The target is tRNA (Cytosine34-2-O-)-methyltransferase from Bastillevirus.

Target sequence: MAGRDEIKNLTWQEAKEYMRRGKIVRHDSWSGYQNLWIMTGSEIAKQFSWGFGEMVGEPYIQDTYVYQDKKNRIHFGKKPPKSLRKDNDWIVCGTWTDKR

Starting minibinder sequence: NSIPVSWKLRTLSGRLEEITVVVDISGDQRYIKAWLERVREEIRELIKEHGGRFSRKELAEIRRLIRERAREYGVKLLNQ

Predicted structure:
Amino acid sequence: MAGRDEIKNLTWQEAKEYMRRGKIVRHDSWSGYQNLWIMTGSEIAKQFSWGFGEMVGEPYIQDTYVYQDKKNRIHFGKKPPKSLRKDNDWIVCGTWTDKR
Amino acid sequence: NSIPVSWKLRTLSGRLEEITVVVDISGDQRYIKAWLERVREEIRELIKEHGGRFSRKELAEIRRLIRERAREYGVKLLNQ
């Protein structure tokens, strides 16, 4: 199980800060491979093979939450439920900069 | 399943303003790419036509253009 030796007991705000720095987090109540991270717009563009730049008038993707559910499905743009964002049960369990 | 996509465009004062739409990505990704390419070309033409700066009315028209082209290409936009 990923995350056993990771930084734990984080608030949601602290977990977001770790995710902005490239870490993967989970909530203590989650089982298995349920994970949350922030993927940069650049990385999302690469995964979809969108070759747009950062110039005025060109489209760009904003950084986005990415959630892996317990069936290993990937969901873009999903924040955790509000109840999970009110506690301090978040855990750092990996680094997104590792290759997918 | 969605991602936010934005454009930065200059106002008459020279400030950059953002237009953002949230794109449903559960469908065929090829339509999304084609839509983005079409919008990029149309915005490039508008930039040339308007001297690189847009009024509030023109920015609203560009927002409408982005949404209308999405409809034409079968790209679903959320929450607008």
């Amino acid at each position: 199980m990923a995350g056993r030796d990771e930084i734990k007991n984080l608030t949601w705000q602290e977990a977001k800060e770790y995710m902005r720095r490239g870490k993967i987090v989970r909530h203590d109540s989650w089982s298995g491979y349920q994970n949350l991270w922030i993927m940069t717009g650049s990385e999302i563009a690469k995964q979809f093979s969108w070759g747009f730049g950062e110039m005025v008038g060109e489209p760009y993707i904003q950084d986005t939450y990415v959630y892996q559910d317990k069936k290993n499905r990937i969901h873009f743009g999903k924040k955790p439920p509000k109840s999970l964002r009110k506690d301090n049960d978040w855990i750092v369990c990996g680094t997104w900069t590792d290759k997918r | 399943n969605s991602i936010p996509v934005s454009w930065k465009l200059r106002t008459l004062s020279g400030r950059l303003e953002e237009i953002t739409v949230v794109v449903d990505i559960s469908g065929d990704q090829r339509y999304i790419k084609a839509w983005l390419e079409r919008v990029r070309e149309e915005i490039r033409e508008l930039i040339k036509e308007h001297g690189g700066r847009f009024s509030r009315k023109e920015l609203a028209e560009i927002r409408r253009l982005i949404r209308e082209r999405a409809r034409e290409y079968g790209v679903k936009l959320l929450n607008q």

All structures and outcomes here come from computation, not from experiment.

Is the mutant with I to V at position 25 predicted to bind better than, worse than, or the same as the starting design?

Prediction: Worse. In a binder loop, I25 rests against target F48 and F76. Valine, a carbon shorter, reaches only F48, which suggests that this aromatic patch needs the longer side chain. The starting design remains the incumbent.

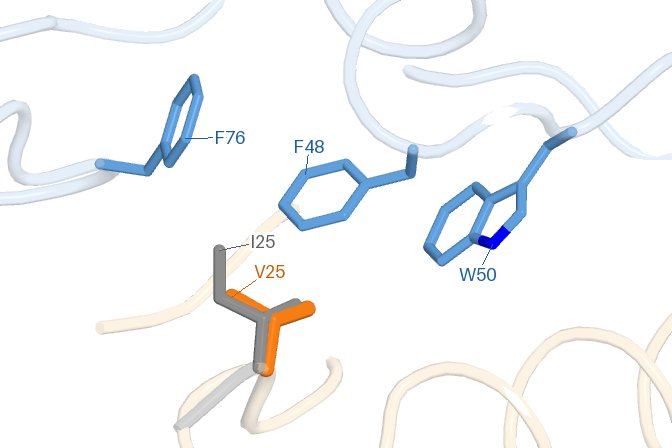
I to V at position 25 near target F48, W50 and F76, with the old side chain gray, the new one orange and target residues blue. These views use one predicted model apiece and draw its polar contacts as dashes; some don't hold up in repeat predictions, and the text doesn't count them.

What is the expected affinity change for P to L at position 4, L to Y at position 9 and K to L at position 33?

Prediction: None to speak of. On the binder's first strand, L4 keeps target Q62 but loses T64, while Y9 makes no lasting contact. In its first helix, L33 trades a hydrogen bond to the target S49 backbone for contact with F52. None is kept.

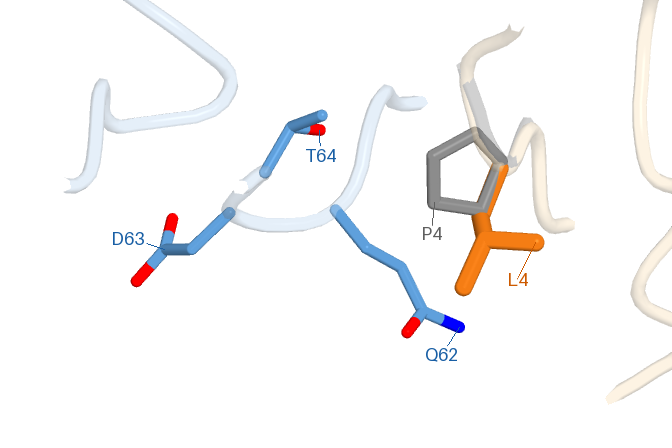
P to L at position 4, with target Q62, D63 and T64.

Does Q to R at position 29 leave predicted binding intact?

Prediction: Yes, and it improves it. This first-helix residue lies against target F48 before and after, so the contacts do not explain the gain. Arginine's positive charge may interact favorably with the aromatic ring. This mutant becomes the incumbent.

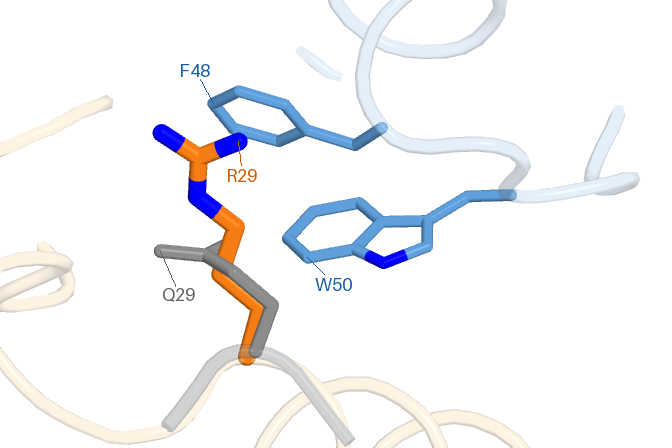
Q to R at position 29, with target F48 and W50.

Is modelled binding better, worse or the same with S to I at position 2, P to K at position 4 and R to P at position 29?

Prediction: The same. Binder I2 adds contact with target G77, and P29 both touches target W50 and forms a backbone hydrogen bond to it. However, K4 loses target T64, and binder E18 and T20 lose their hydrogen bonds to target Q62. Gains and losses may cancel, and the incumbent stays.

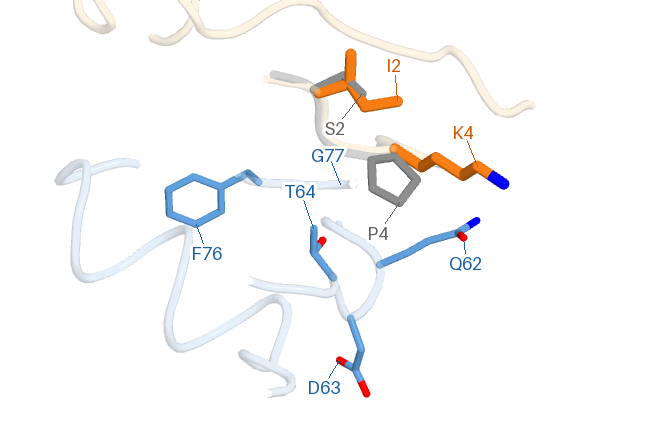
P to K at position 4 and S to I at position 2, with target Q62, T64, F76 and G77.

What affinity change is expected for P to V at position 4?

Prediction: None to speak of. Valine preserves the backbone hydrogen bond to target Q62. Contact with target T64 disappears, as do the bonds from binder E18 and T20 to Q62, apparently at little cost. The incumbent keeps proline.

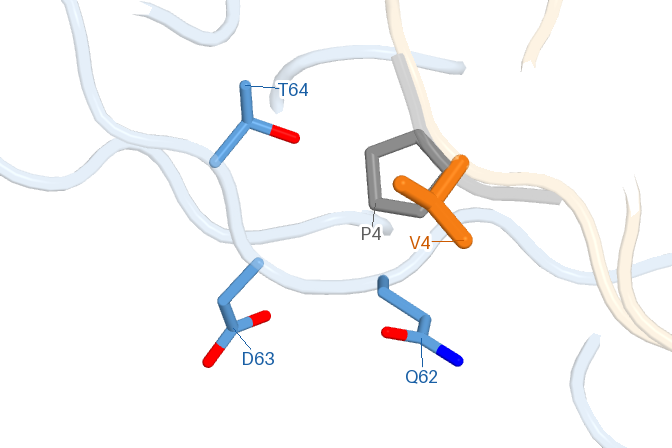
P to V at position 4, with target Q62, D63 and T64.

Do K to D at position 8 and L to W at position 16 leave predicted binding intact?

Prediction: Yes, and they improve it. On the first strand, D8 replaces a backbone hydrogen bond to target G57 with a hydrogen bond to target Y60. On the second, bulky W16 settles against target V56, which leucine only grazed, and binder I47 joins it there. Either mutation could contribute, and both enter the incumbent.

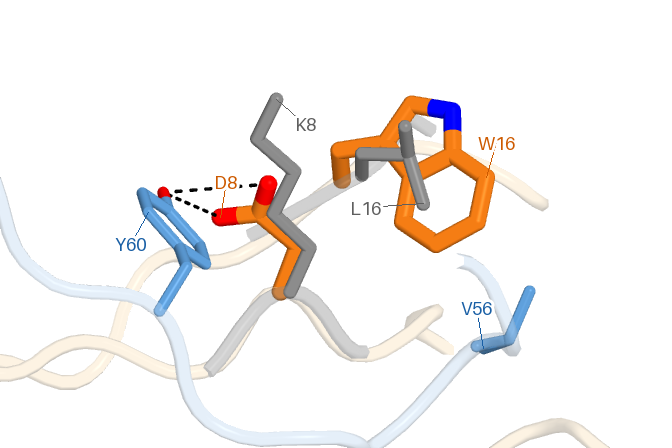
K to D at position 8 and L to W at position 16, with target V56 and Y60.

Is P to S at position 4 predicted to be better than, worse than, or the same as the incumbent?

Prediction: The same. Serine loses target T64 but still pairs with the backbone of Q62, an interaction that needs no particular side chain. Binder S2 gains a backbone bond to target G77, while binder I3 leaves target F48. The incumbent is unchanged.

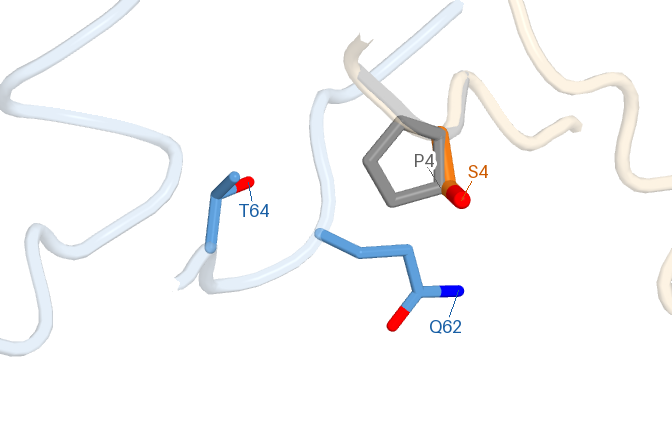
P to S at position 4, with target Q62 and T64.

What is the expected affinity change for W to L at position 16 with R to L at position 40?

Prediction: None to speak of. Binder positions 16 and 47 let go of target V56. In the first helix, L40 lies against target F52 and E58 as arginine did, but without the salt bridge to E58. Either these losses are minor or leucine compensates for them. Neither mutation is adopted here.

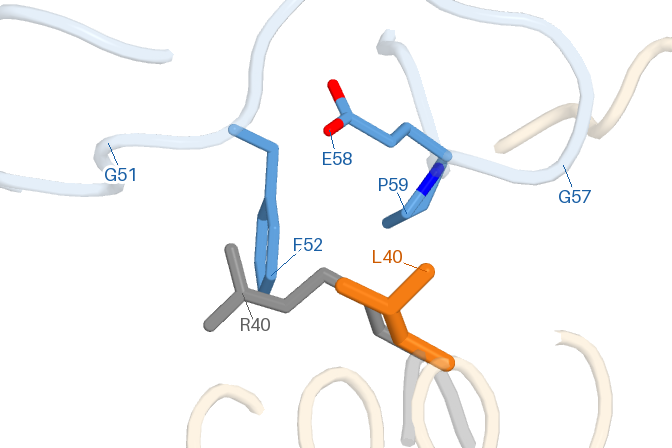
R to L at position 40, with target F52, E58 and P59.

Do P to Q at position 4 and W to N at position 7 leave predicted binding intact?

Prediction: No, they impair it severely. The mutant cannot be placed reliably on the target, so its contacts are unknown, and it is dropped. In the incumbent's first strand, W7 rests on target P59. Since position 4 tolerates several other residues, losing this ring-against-ring contact is the likelier cause, though it is not tested alone.

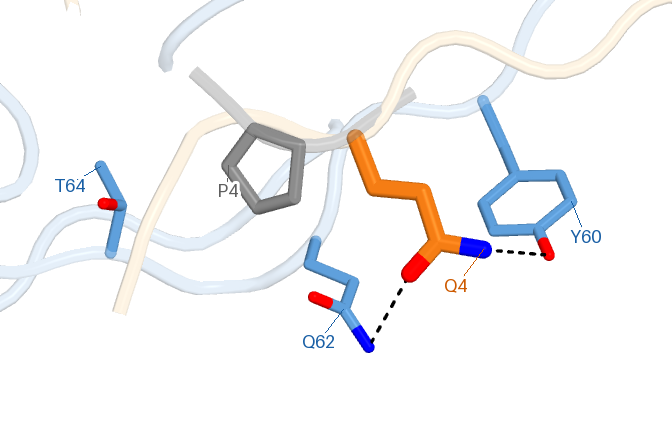
P to Q at position 4, with target Y60, Q62 and T64.

Is modelled binding better, worse or the same with I to M at position 47?

Prediction: The same. Methionine, also hydrophobic, reaches from the first helix to target V56 as isoleucine does. The salt bridge between binder R40 and target E58 is lost without evident penalty. I47 stays.

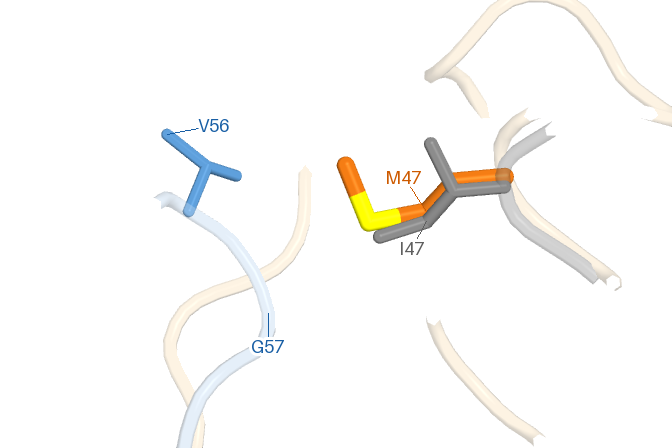
I to M at position 47, with target V56 and G57.

What affinity change is expected for I to V at position 47?

Prediction: None to speak of. The smaller valine still touches target V56, so this position seems to accept various hydrophobic shapes. New contacts from binder R40 to target P59, and from binder R44 to target V56 and G57, bring no clear benefit. The incumbent stands.

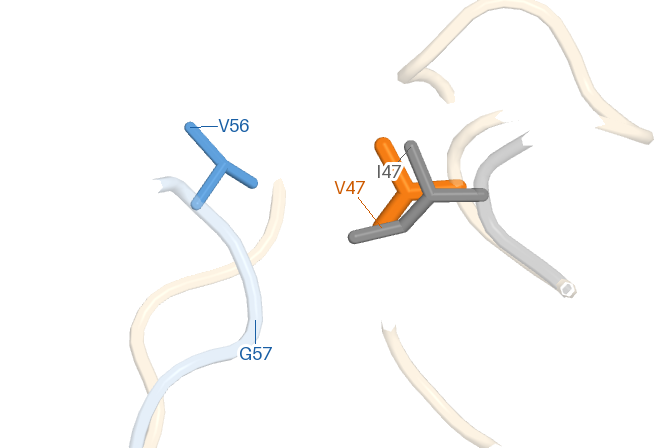
I to V at position 47, with target V56 and G57.

Does D to I at position 8 leave predicted binding intact?

Prediction: No, it impairs binding. Isoleucine touches target Y60 and restores the backbone bond to G57, but its side chain cannot hydrogen-bond to the tyrosine. Binder E18, R40 and I47 also lose interactions. The polar link to Y60 appears valuable, and D8 is retained.

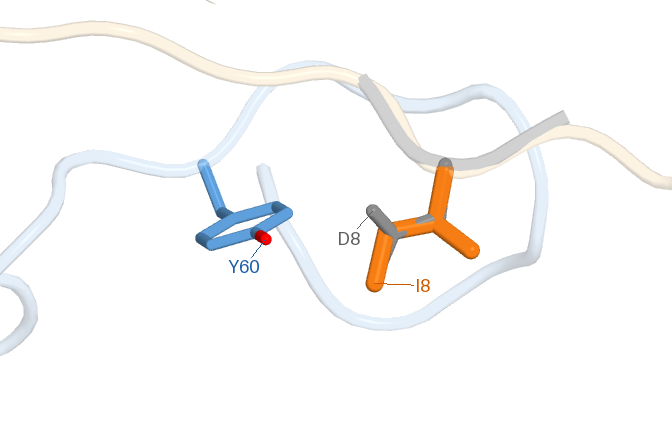
D to I at position 8, with target Y60.

Is modelled binding better, worse or the same with I to V at position 3, K to R at position 33 and R to Y at position 40?

Prediction: The same. On the first strand, the shorter V3 keeps target I61 and F76 but loses F48 and W50. R33 reproduces lysine's contacts with target S49 and W50. Y40 gives up target F52 and the salt bridge, lying instead along G57, E58 and P59. None is carried forward.

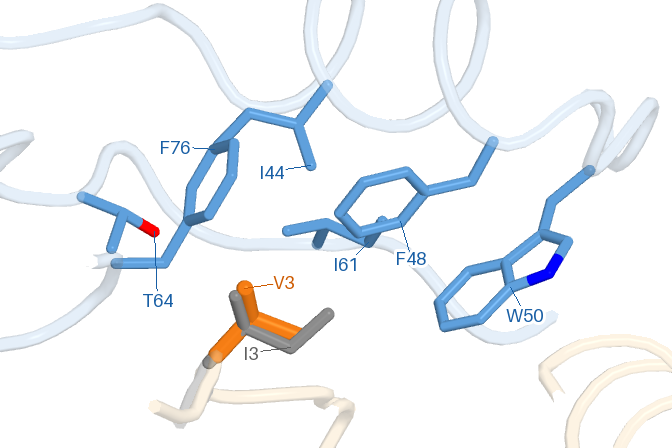
I to V at position 3, with target F48, W50, I61 and F76.

What is the expected affinity change for S to F at position 2, W to L at position 16 and R to A at position 38?

Prediction: A decrease. F2 merely keeps the backbone bond to target F76, and helix position 38 has no stable contact either way. Binder positions 16 and 47 again release target V56. That may contribute, but the same loss is tolerated alongside L40, so the cause is unresolved. The incumbent stays.

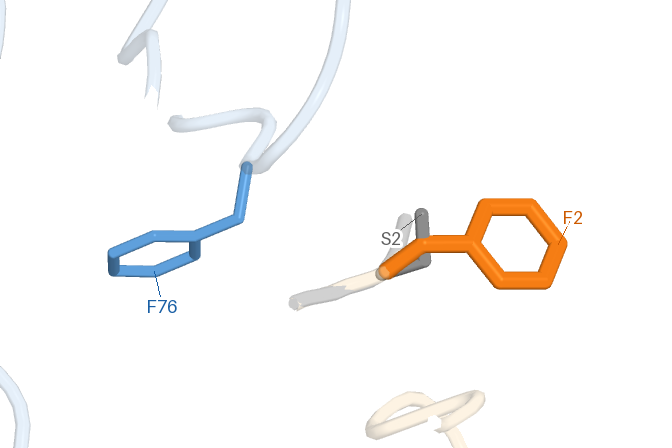
S to F at position 2, with target F76.

Do P to S at position 4, R to L at position 40 and I to L at position 43 leave predicted binding intact?

Prediction: Yes, and they improve it. The contacts do not show why: S4 loses target T64, L40 keeps target F52 and E58 without the salt bridge, and L43, in the first helix, eases away from target G57. Serine alone is neutral, which hints at the leucines or the combination. All three enter the incumbent.

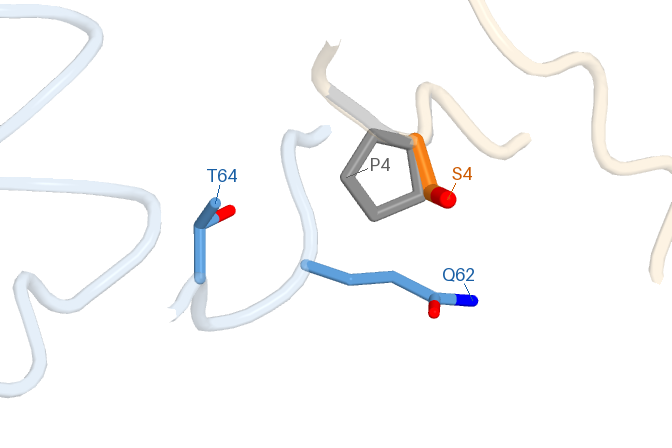
P to S at position 4, with target Q62 and T64.

Is R to F at position 29 predicted to be better than, worse than, or the same as the incumbent?

Prediction: Much worse. Both side chains meet target F48, leaving the drop unexplained by contacts. Arginine's charge or flexibility may suit this spot better than a rigid ring does. R29 stays.

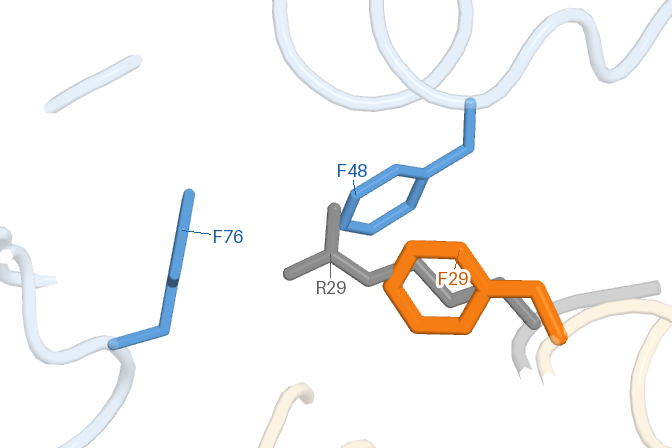
R to F at position 29, with target F48 and F76.

What affinity change is expected for N to I at position 1 with L to Y at position 40?

Prediction: A large decrease. At the binder's N-terminus, I1 replaces a hydrogen bond to the target F76 backbone with nonpolar contact. Y40 shifts from target F52 toward G57, and binder R44 loses its salt bridge to target E58. Either mutation could be responsible, and neither is kept.

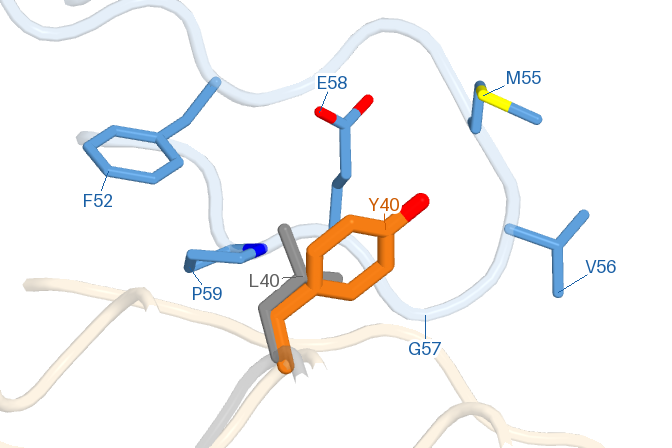
L to Y at position 40, with target F52, G57 and E58.

Does N to L at position 1 leave predicted binding intact?

Prediction: No, it impairs binding severely. Leucine touches target F76, but the hydrogen bond from asparagine is gone. Binder S2 also loses its backbone bond to F76, and binder I25 its contact there. N1 probably secures this end of the strand, and it is retained.

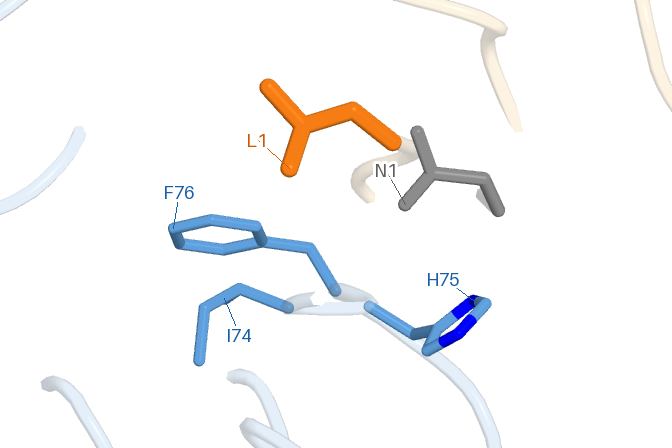
N to L at position 1, with target I74, H75 and F76.

Is modelled binding better, worse or the same with S to T at position 4, D to N at position 8 and R to K at position 29?

Prediction: Worse. T4 and K29 preserve the contacts with target Q62 and F48, respectively. Uncharged N8 loses the hydrogen bond to target Y60 and only brushes it. This echoes the result with isoleucine at position 8, although the other mutations may share the blame. The incumbent stays.

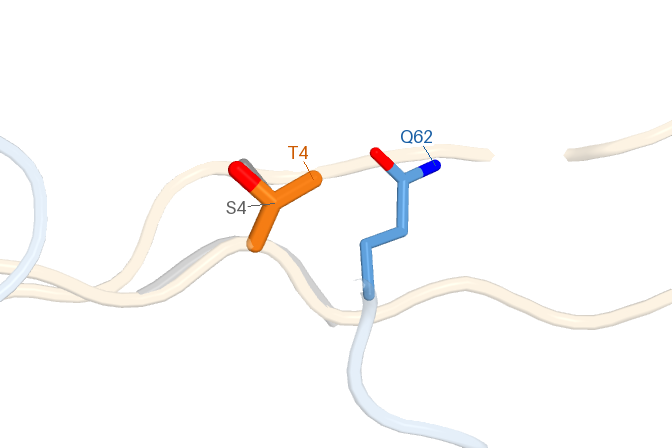
S to T at position 4, with target Q62.

The best design overall carries the new residues S4, D8, W16, R29, L40 and L43, and is predicted to bind far better than the start, with a confidently modelled interface.

Final sequence: NSISVSWDLRTLSGRWEEITVVVDISGDRRYIKAWLERVLEELRELIKEHGGRFSRKELAEIRRLIRERAREYGVKLLNQ

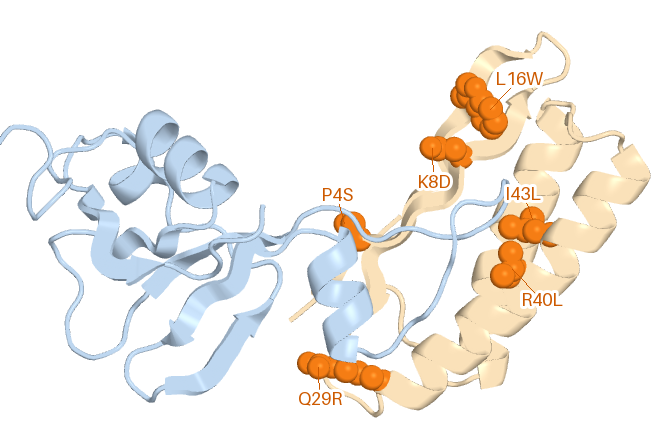
The whole final complex, with the target pale blue, the binder pale orange and side chains that differ from the start as orange spheres.

The predictions favor a binder strand whose backbone at positions 2, 4 and 6 pairs with target F76, Q62 and Y60. They favor hydrogen-bonding side chains at either end: asparagine at position 1 for the target F76 backbone, and aspartate at 8 for target Y60.

Around that strand, they favor isoleucine at 25 against target F48 and F76, arginine at 29 beside F48, and probably tryptophan at 7 on target P59. Tryptophan at 16 on target V56 and leucines at 40 and 43 have support only in combination. Binder I32 and L36 cover target W50 but are never varied. Positions 4 and 47 are more forgiving, and a salt bridge from position 40 appears dispensable.

The predictions disfavor aliphatic side chains at positions 1 and 8, valine at 25, phenylalanine at 29 and, probably, a small polar residue at 7.